Scientist: The target is a Fusobacterium necrophorum protein containing an RNA polymerase sigma-70 region 4 domain, and the binder is a 74-residue minibinder.

Target sequence: MTEKEIRKIIKQEIKQQVNEIRDIIEAENTYKRIEKMLYNYEFLKNRIPKLQENLENIVLKKCSGIAGGFGNTKYEYKSELEKIEDIRLRNEITIEKMQEIVNLIEYGIAEVKKDKYYEILELRYFEKLSIEKIAEKIGIGETTVKRHKNRLIQELRLIMFPEEFLQSF

Starting binder: SSIIEQMVEPKIQMVRLYADHAPGAFEARFGDGDGGEATEAQNRAAEAEMPPEAAEEYRSALSQFRSLRRRLNQ

Predicted starting complex, target first:
């Protein structure tokens, strides 16, 4: 299985399961979506381990409550275990989708990292400098910074969401 | 699909050639985001802005993209 095939599968799953994340990062178009993803990359990456830790603690606490006398019948105990398993599965699916988004961002960044103007992305989205300050730092015009920032985002769009430019199929 | 993934590379090459060699055409087409496939007028304007070697690379990438799109539509 190629990285391209894995990327396609991740993209399909992301679109299905990321409605709530999409609602938080709602974007006018794919270009703006990638900008928001890049601006929030470190937040997304750091959030996943915290959610995993919280999930483990919640599941353990629920199991302890059940073992300590929850329910007086076999059916009540079984139903509560099914509810705990359902909660665990829903949260694991959500965490998995967040990880797929982070992996997609990292894949896109790695593909464009060799670019002459890659530093523009880091300065703009990770260090959050203005276009004016980026132009000063690199020693080129603001229009050139804007053009190559736009170009890099267009390349990321094609790398990360290839099926969105082929609408008729 | 494998054809869709193959179409990415020539389109990235076209975007790079626009930005590097056709800044006016780039702004007209991509200033507010990707508007889709270029019109024939946009292609001619971009090629006219490019040096001959870049224009040839652009035509080759465009031909490759269109060939793949025809295969996808079959």
């Amino acid at each position: 299985m190629t990285e391209k095939e894995i990327r396609k599968i991740i993209k399909q799953e992301i679109k299905q399961q990321v409605n709530e994340i999409r609602d938080i990062i709602e974007a006018e178009n794919t270009y703006k979506r990638i900008e928001k993803m890049l601006y929030n990359y470190e937040f997304l990456k750091n959030r996943i381990p915290k959610l995993q830790e919280n999930l483990e603690n919640i599941v353990l606490k629920k199991c302890s409550g059940i073992a300590g006398g929850f329910g007086n019948t076999k059916y009540e105990y079984k139903s509560e275990l099914e509810k705990i398993e359902d909660i665990r599965l829903r949260n694991e699916i959500t965490i998995e989708k967040m990880q797929e988004i982070v992996n997609l961002i990292e894949y896109g960044i790695a593909e464009v990292k060799k670019d002459k103007y890659y530093e523009i992305l880091e300065l703009r989205y990770f260090e959050k400098l203005s276009i004016e300050k980026i132009a000063e730092k690199i020693g080129i015009g603001e229009t050139t910074v804007k053009r190559h920032k736009n170009r890099l985002i267009q390349e990321l769009r094609l790398i990360m969401f290839p099926e969105e430019f082929l609408q008729s199929f | 699909s494998s054809i869709i993934e193959q179409m990415v590379e020539p389109k990235i090459q076209m975007v790079r050639l626009y930005a590097d060699h056709a800044p006016g055409a780039f702004e007209a087409r991509f200033g507010d985001g990707d508007g889709g496939e270029a019109t024939e007028a946009q292609n001619r304007a971009a090629e006219a802005e490019m040096p001959p070697e870049a224009a040839e690379e652009y035509r080759s990438a465009l031909s490759q993209f269109r060939s793949l799109r025809r295969r996808l539509n079959q």

Where does it sit?

Colleague: Mainly on the target's helical stretch from Arg147 to Leu166. The binder's first helix lays Ile4, Met7, Val8, Lys11 and Ile12 over a hydrophobic patch that includes Leu158, Ile159 and Leu166. Its Val15, Ala19, Pro23, Phe26 and Phe30 lie along Arg147 to Gln154, while Arg16 and Asp34 form salt bridges with Glu155 and Arg157. Residues numbered above 74 are always the target's, and lower ones are the binder's unless I say otherwise. All structures and outcomes here come from computation, not measurement.

Scientist: What does Phe26Trp/Asn73Tyr do to the starting design?

Colleague: Phe26, in the second helix, rests against Arg147, Asn150 and Arg151, while Asn73, near the binder's end, has no lasting contact. The modelled interface deteriorates sharply, and the binder can no longer be placed reliably. Tryptophan may be too bulky there, though either mutation could be responsible.

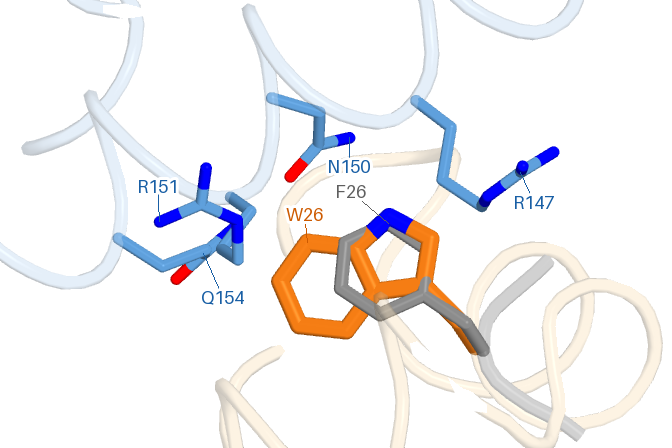
Phe26Trp overlaid on the earlier pose near Arg147, Asn150, Arg151 and Gln154, with the old side chain gray, the new one orange and target residues blue. Here and below, any dashes link polar atoms that lie close in one sampled model; only those that persist from model to model count as bonds in the text.

Scientist: And Gly35Asp/Asn73Leu?

Colleague: Neither Gly35, in a loop, nor Asn73 steadily touches the target. This design also deteriorates badly, with no dependable pose. The contacts don't explain it, although the loop may need glycine's flexibility, or Asn73, replaced both times, may matter indirectly.

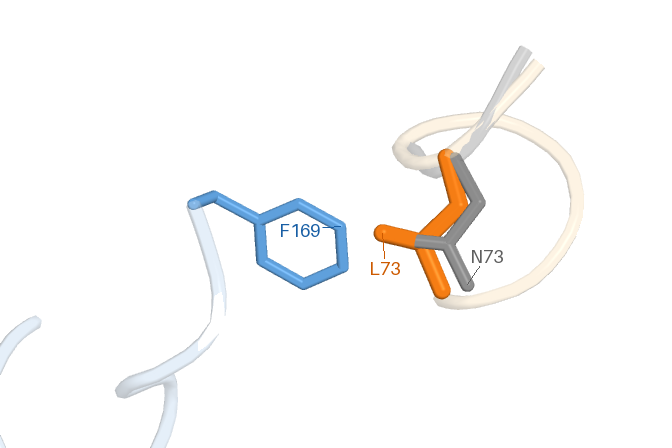
Asn73Leu overlaid on the earlier pose, with the target's Phe169.

Scientist: How about Glu37Asp/Leu62Arg/Arg70Glu?

Colleague: Glu37 is in that loop and the others are in the fourth helix, all without stable target contacts. The modelled interface improves, making this the running best. Asp37 just grazes Gln167, and Arg62 and Glu70 make no steady contact, so the cause is unclear.

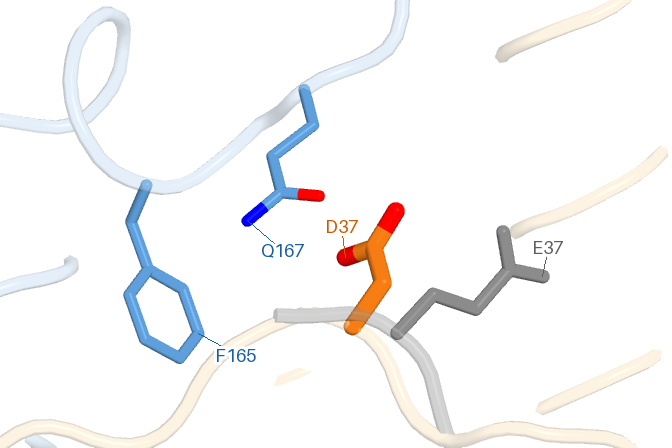
Glu37Asp with the target's Phe165 and Gln167.

Scientist: What happens when Lys11His/Arg16Glu/Phe26Gln is added?

Colleague: Lys11 now leans on Leu158 and Phe165. Arg16 pairs with Glu155, despite the nearby positive charge of Arg151, and Phe26 has its original neighbours. There is a large deterioration, leaving no trustworthy pose. Glu16 would face a like charge in Glu155, and Gln26 gives up the aromatic ring. Either could hurt, as could His11.

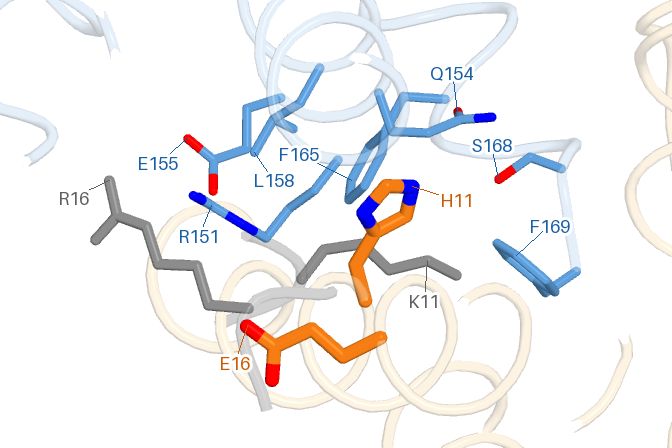
Lys11His and Arg16Glu amid target residues including Arg151, Glu155, Leu158 and Phe165.

Scientist: What about Ala19Ile/Gly33Arg?

Colleague: Ala19, in the first helix, sits against Arg151 and hydrogen-bonds to Arg147 through its backbone. The backbone of Gly33, in the loop, bonds to Gln154. The modelled interface deteriorates greatly, and the binder's position becomes uncertain. Both small residues approach the target closely, so larger side chains may not fit.

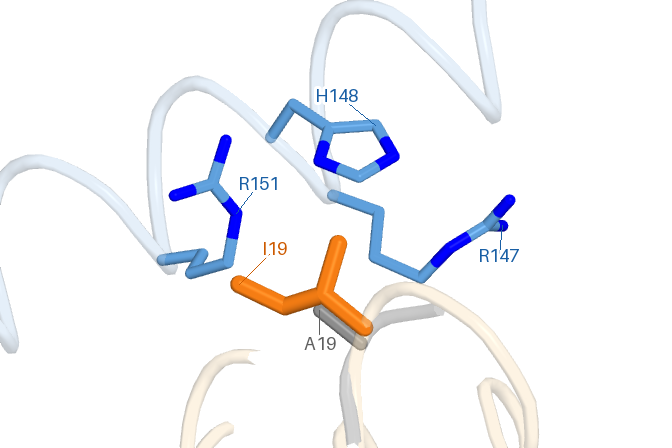
Ala19Ile overlaid on the earlier pose beside Arg147, His148 and Arg151.

Scientist: And Pro10Leu/Tyr18Gln?

Colleague: Both positions are in the first helix, with no regular target contact. The modelled interface improves, and this becomes the running best. The new side chains stay off the target too, but Lys11 gains a hydrogen bond to Ser168, and Arg69 packs against Gln167 and bonds to its backbone. Lys11 leaves Phe165, and Ile4 leaves Pro162 and Glu163. Removing a proline may regularize the helix, though Gln18 could also contribute.

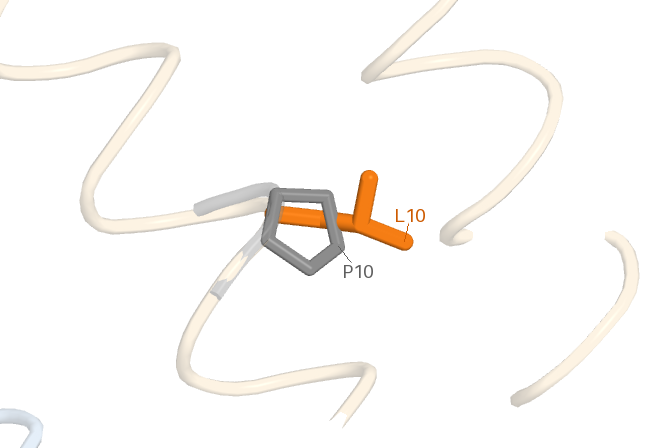
Pro10Leu, with no target residue close enough to draw.

Scientist: What does Phe26Met do alone?

Colleague: Phe26 still spans Arg147, Asn150 and Arg151. With methionine, the modelled interface deteriorates severely. Met26 reaches only Arg151, Phe30 loses its backbone bond to Asn150, and Lys11 and Asp37 lose touch with Ser168, although Asp34 gains packing on Arg157. A flat ring probably suits the arginine side chains and braces this region in a way a flexible chain cannot.

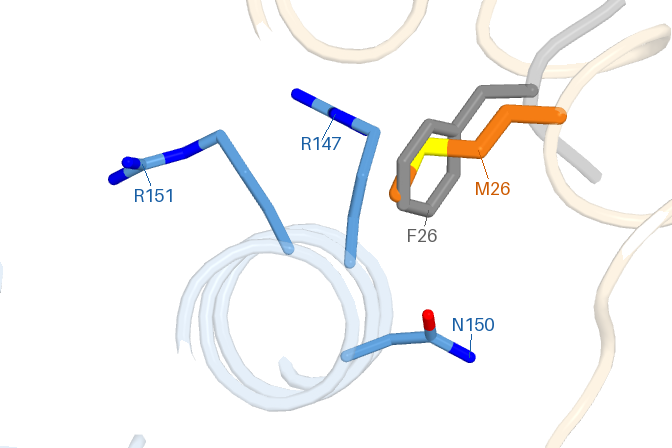
Phe26Met with the target's Arg147, Asn150 and Arg151.

Scientist: How does Asn43Glu fare?

Colleague: Asn43, in the third helix, only brushes Phe169. The modelled interface is essentially unchanged, so the running best stays. Glu43 makes no steady contact and Arg69 lets go of Gln167, suggesting that neither interaction carries much weight.

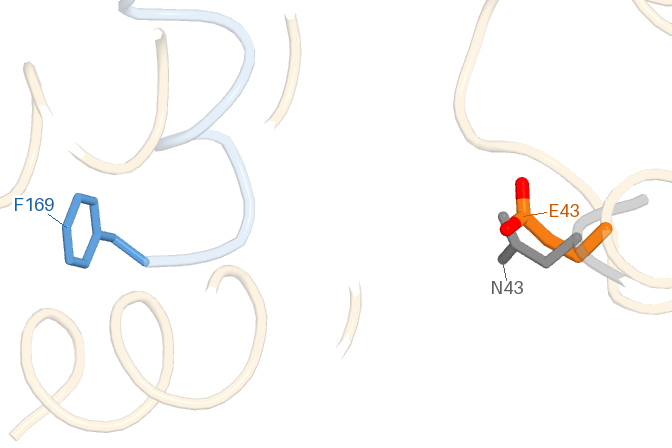
Asn43Glu with the target's Phe169.

Scientist: And Phe30Tyr?

Colleague: Phe30, in the second helix, lies on Gln154, with its backbone bonded to Asn150. The result is about level with the running best, so the mutation isn't kept. Tyr30 preserves both interactions, and its hydroxyl apparently adds nothing.

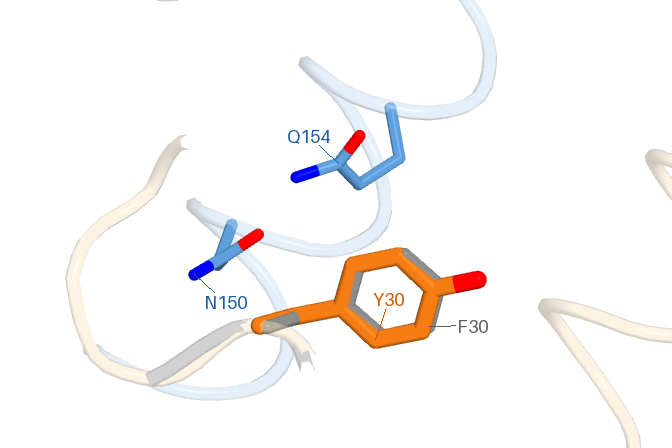
Phe30Tyr beside the target's Asn150 and Gln154.

Scientist: What comes of Ala19Tyr/Arg62Met?

Colleague: Ala19 is still against Arg147 and Arg151, and in the running best Arg62 rests on Phe169. The modelled interface deteriorates heavily, with no credible placement. This again suggests little room at position 19, but both enlargements there come with another mutation, so neither is isolated.

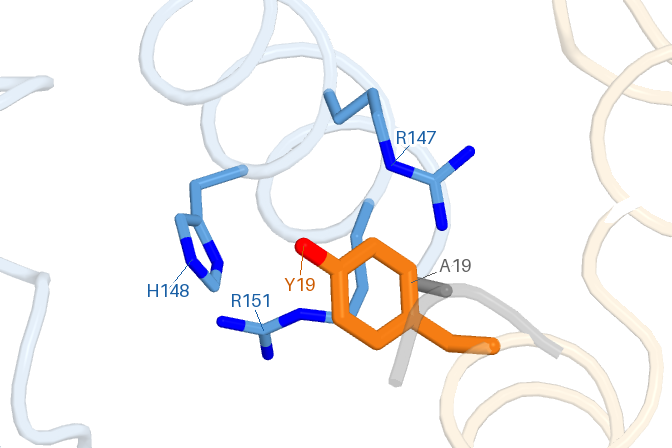
Ala19Tyr near the target's Arg147, His148 and Arg151.

Scientist: What about Ile4Met?

Colleague: Ile4, near the start of the first helix, touches Leu166. The modelled interface holds about steady, and Ile4 stays. Met4 keeps that contact and reaches Glu163, while the Lys11 bond to Ser168 and the Arg69 contacts with Gln167 disappear. This edge seems to accept either hydrophobic side chain.

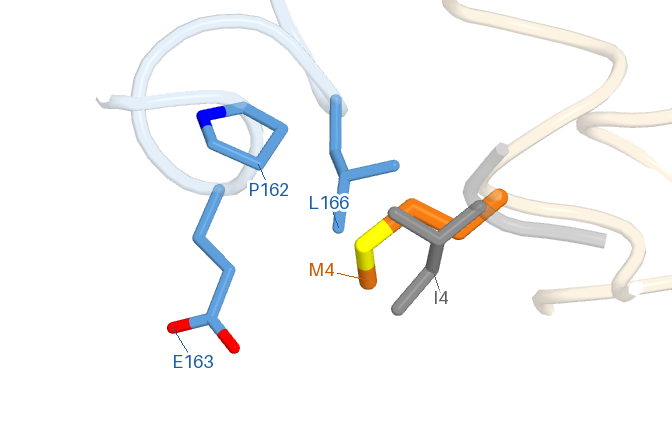
Ile4Met with the target's Pro162, Glu163 and Leu166.

Scientist: And Lys11Glu/Phe30Lys?

Colleague: Lys11 lies on Leu158 and bonds to Ser168, while Phe30 engages Asn150 and Gln154. The modelled interface deteriorates and the binder shifts. Glu11 contacts Leu158 and Phe165, but Lys30 scarcely reaches Asn150. Asp34 picks up the target's Thr30, while Gly33 loses Gln154, Asp37 loses Ser168 and Phe65 loses Leu166. Losing the ring at position 30 is a plausible cause, as is placing a carboxylate among hydrophobic residues.

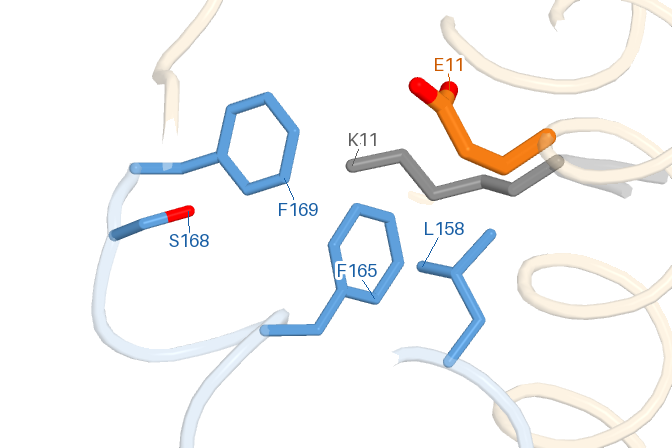
Lys11Glu with the target's Leu158, Phe165, Ser168 and Phe169.

Scientist: What does Lys11Ala do?

Colleague: It removes the long, charged side chain that meets Leu158 and Ser168. The modelled interface improves, giving a new running best. Ala11 packs against Leu158 and Phe169, Val15 also reaches Phe169, Val8 gains Leu166, and Arg29 bonds to the backbone of Ser168. Asp37's packing on Ser168 and Arg69's contacts with Gln167 are lost. A small nonpolar residue probably lets the target's tail settle against the first helix, outweighing lysine's hydrogen bond.

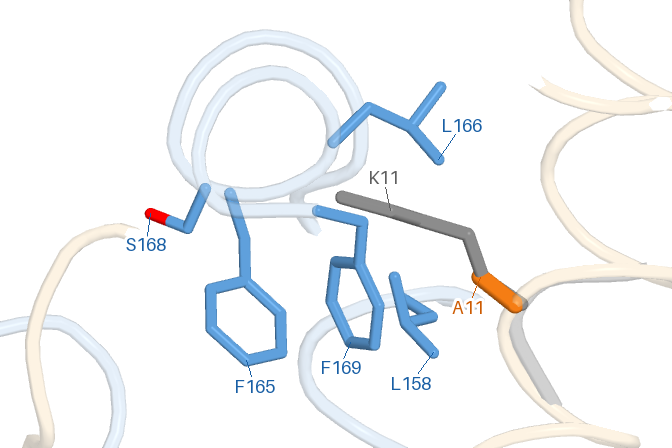
Lys11Ala among the target's Leu158, Phe165, Leu166, Ser168 and Phe169.

Scientist: How about Phe30Met/Asp37Ile/Phe65Leu?

Colleague: Phe30 now touches Phe165 as well as Asn150 and Gln154. Asp37 hydrogen-bonds to Ser168, and Phe65, in the fourth helix, covers Leu166 and Phe169. Here the modelled interface deteriorates, and the pose moves. Met30 contacts the target's Tyr31, Asn150 and Gln154, Ile37 meets Phe165, and Leu65 retains only Phe169. Met7 and Arg69 take up Phe169 as Ala11 and Val15 lose it, and Val8 leaves Leu166. Together, the mutations seem to unsettle the packing around the target's tail.

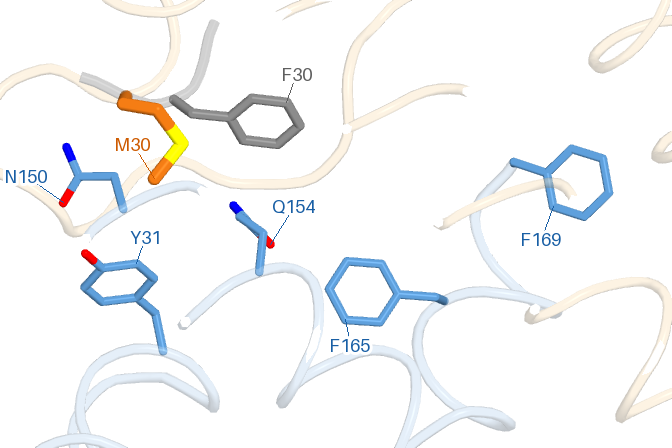
Phe30Met with the target's Tyr31, Asn150, Gln154, Phe165 and Phe169.

Scientist: And Met14Phe?

Colleague: Met14, in the first helix, makes only glancing contact with Phe169. The modelled interface shows no real change, so methionine stays. Phe14 does pack against Phe169, and Val15 gains Gln154, but added contact need not mean tighter predicted binding.

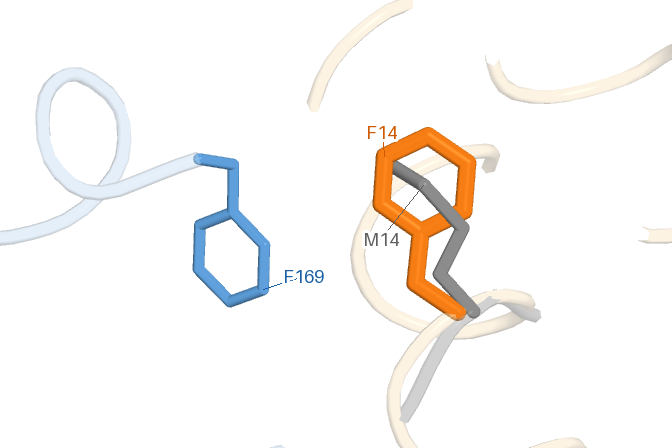
Met14Phe beside the target's Phe169.

Scientist: Which design is best overall?

Colleague: The one carrying Pro10Leu/Lys11Ala/Tyr18Gln/Glu37Asp/Leu62Arg/Arg70Glu. Its interface is confidently modelled and greatly improved over the start.

Final binder: SSIIEQMVELAIQMVRLQADHAPGAFEARFGDGDGGDATEAQNRAAEAEMPPEAAEEYRSARSQFRSLRERLNQ

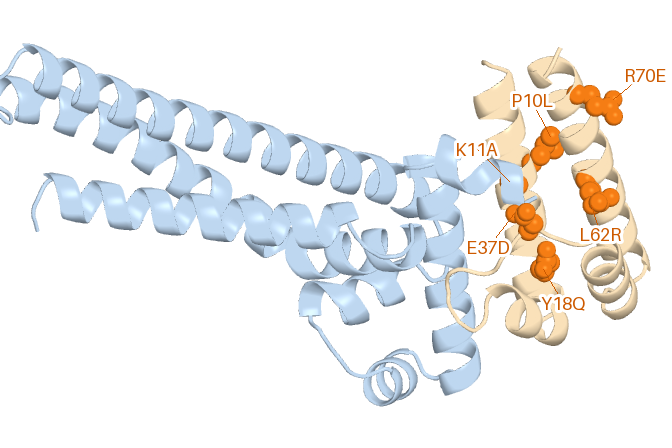
The final complex, with the target pale blue, the binder pale orange and side chains that differ from the start as orange spheres.

Scientist: So what does this target want from a binder?

Colleague: The predictions favor a hydrophobic face against Leu158, Ile159, Leu166 and Phe169, supplied by Ile4, Met7, Val8, Ile12, Val15 and Phe65, with a small alanine at position 11. They favor phenylalanine at 26 against Arg147, Asn150 and Arg151, and either phenylalanine or tyrosine at 30 over Gln154. The best design also keeps salt bridges from Arg16 to Glu155 and from Asp34 to Arg157, and a hydrogen bond from Asp37 to Ser168.

The clearest thing to avoid is trading the ring at 26 for a flexible chain. On less direct evidence, from combined mutations, the predictions also disfavor enlarging Ala19, replacing loop glycines 33 and 35 or Asn73, reversing the charge at 16, and giving up the aromatic side chains at 30 and 65.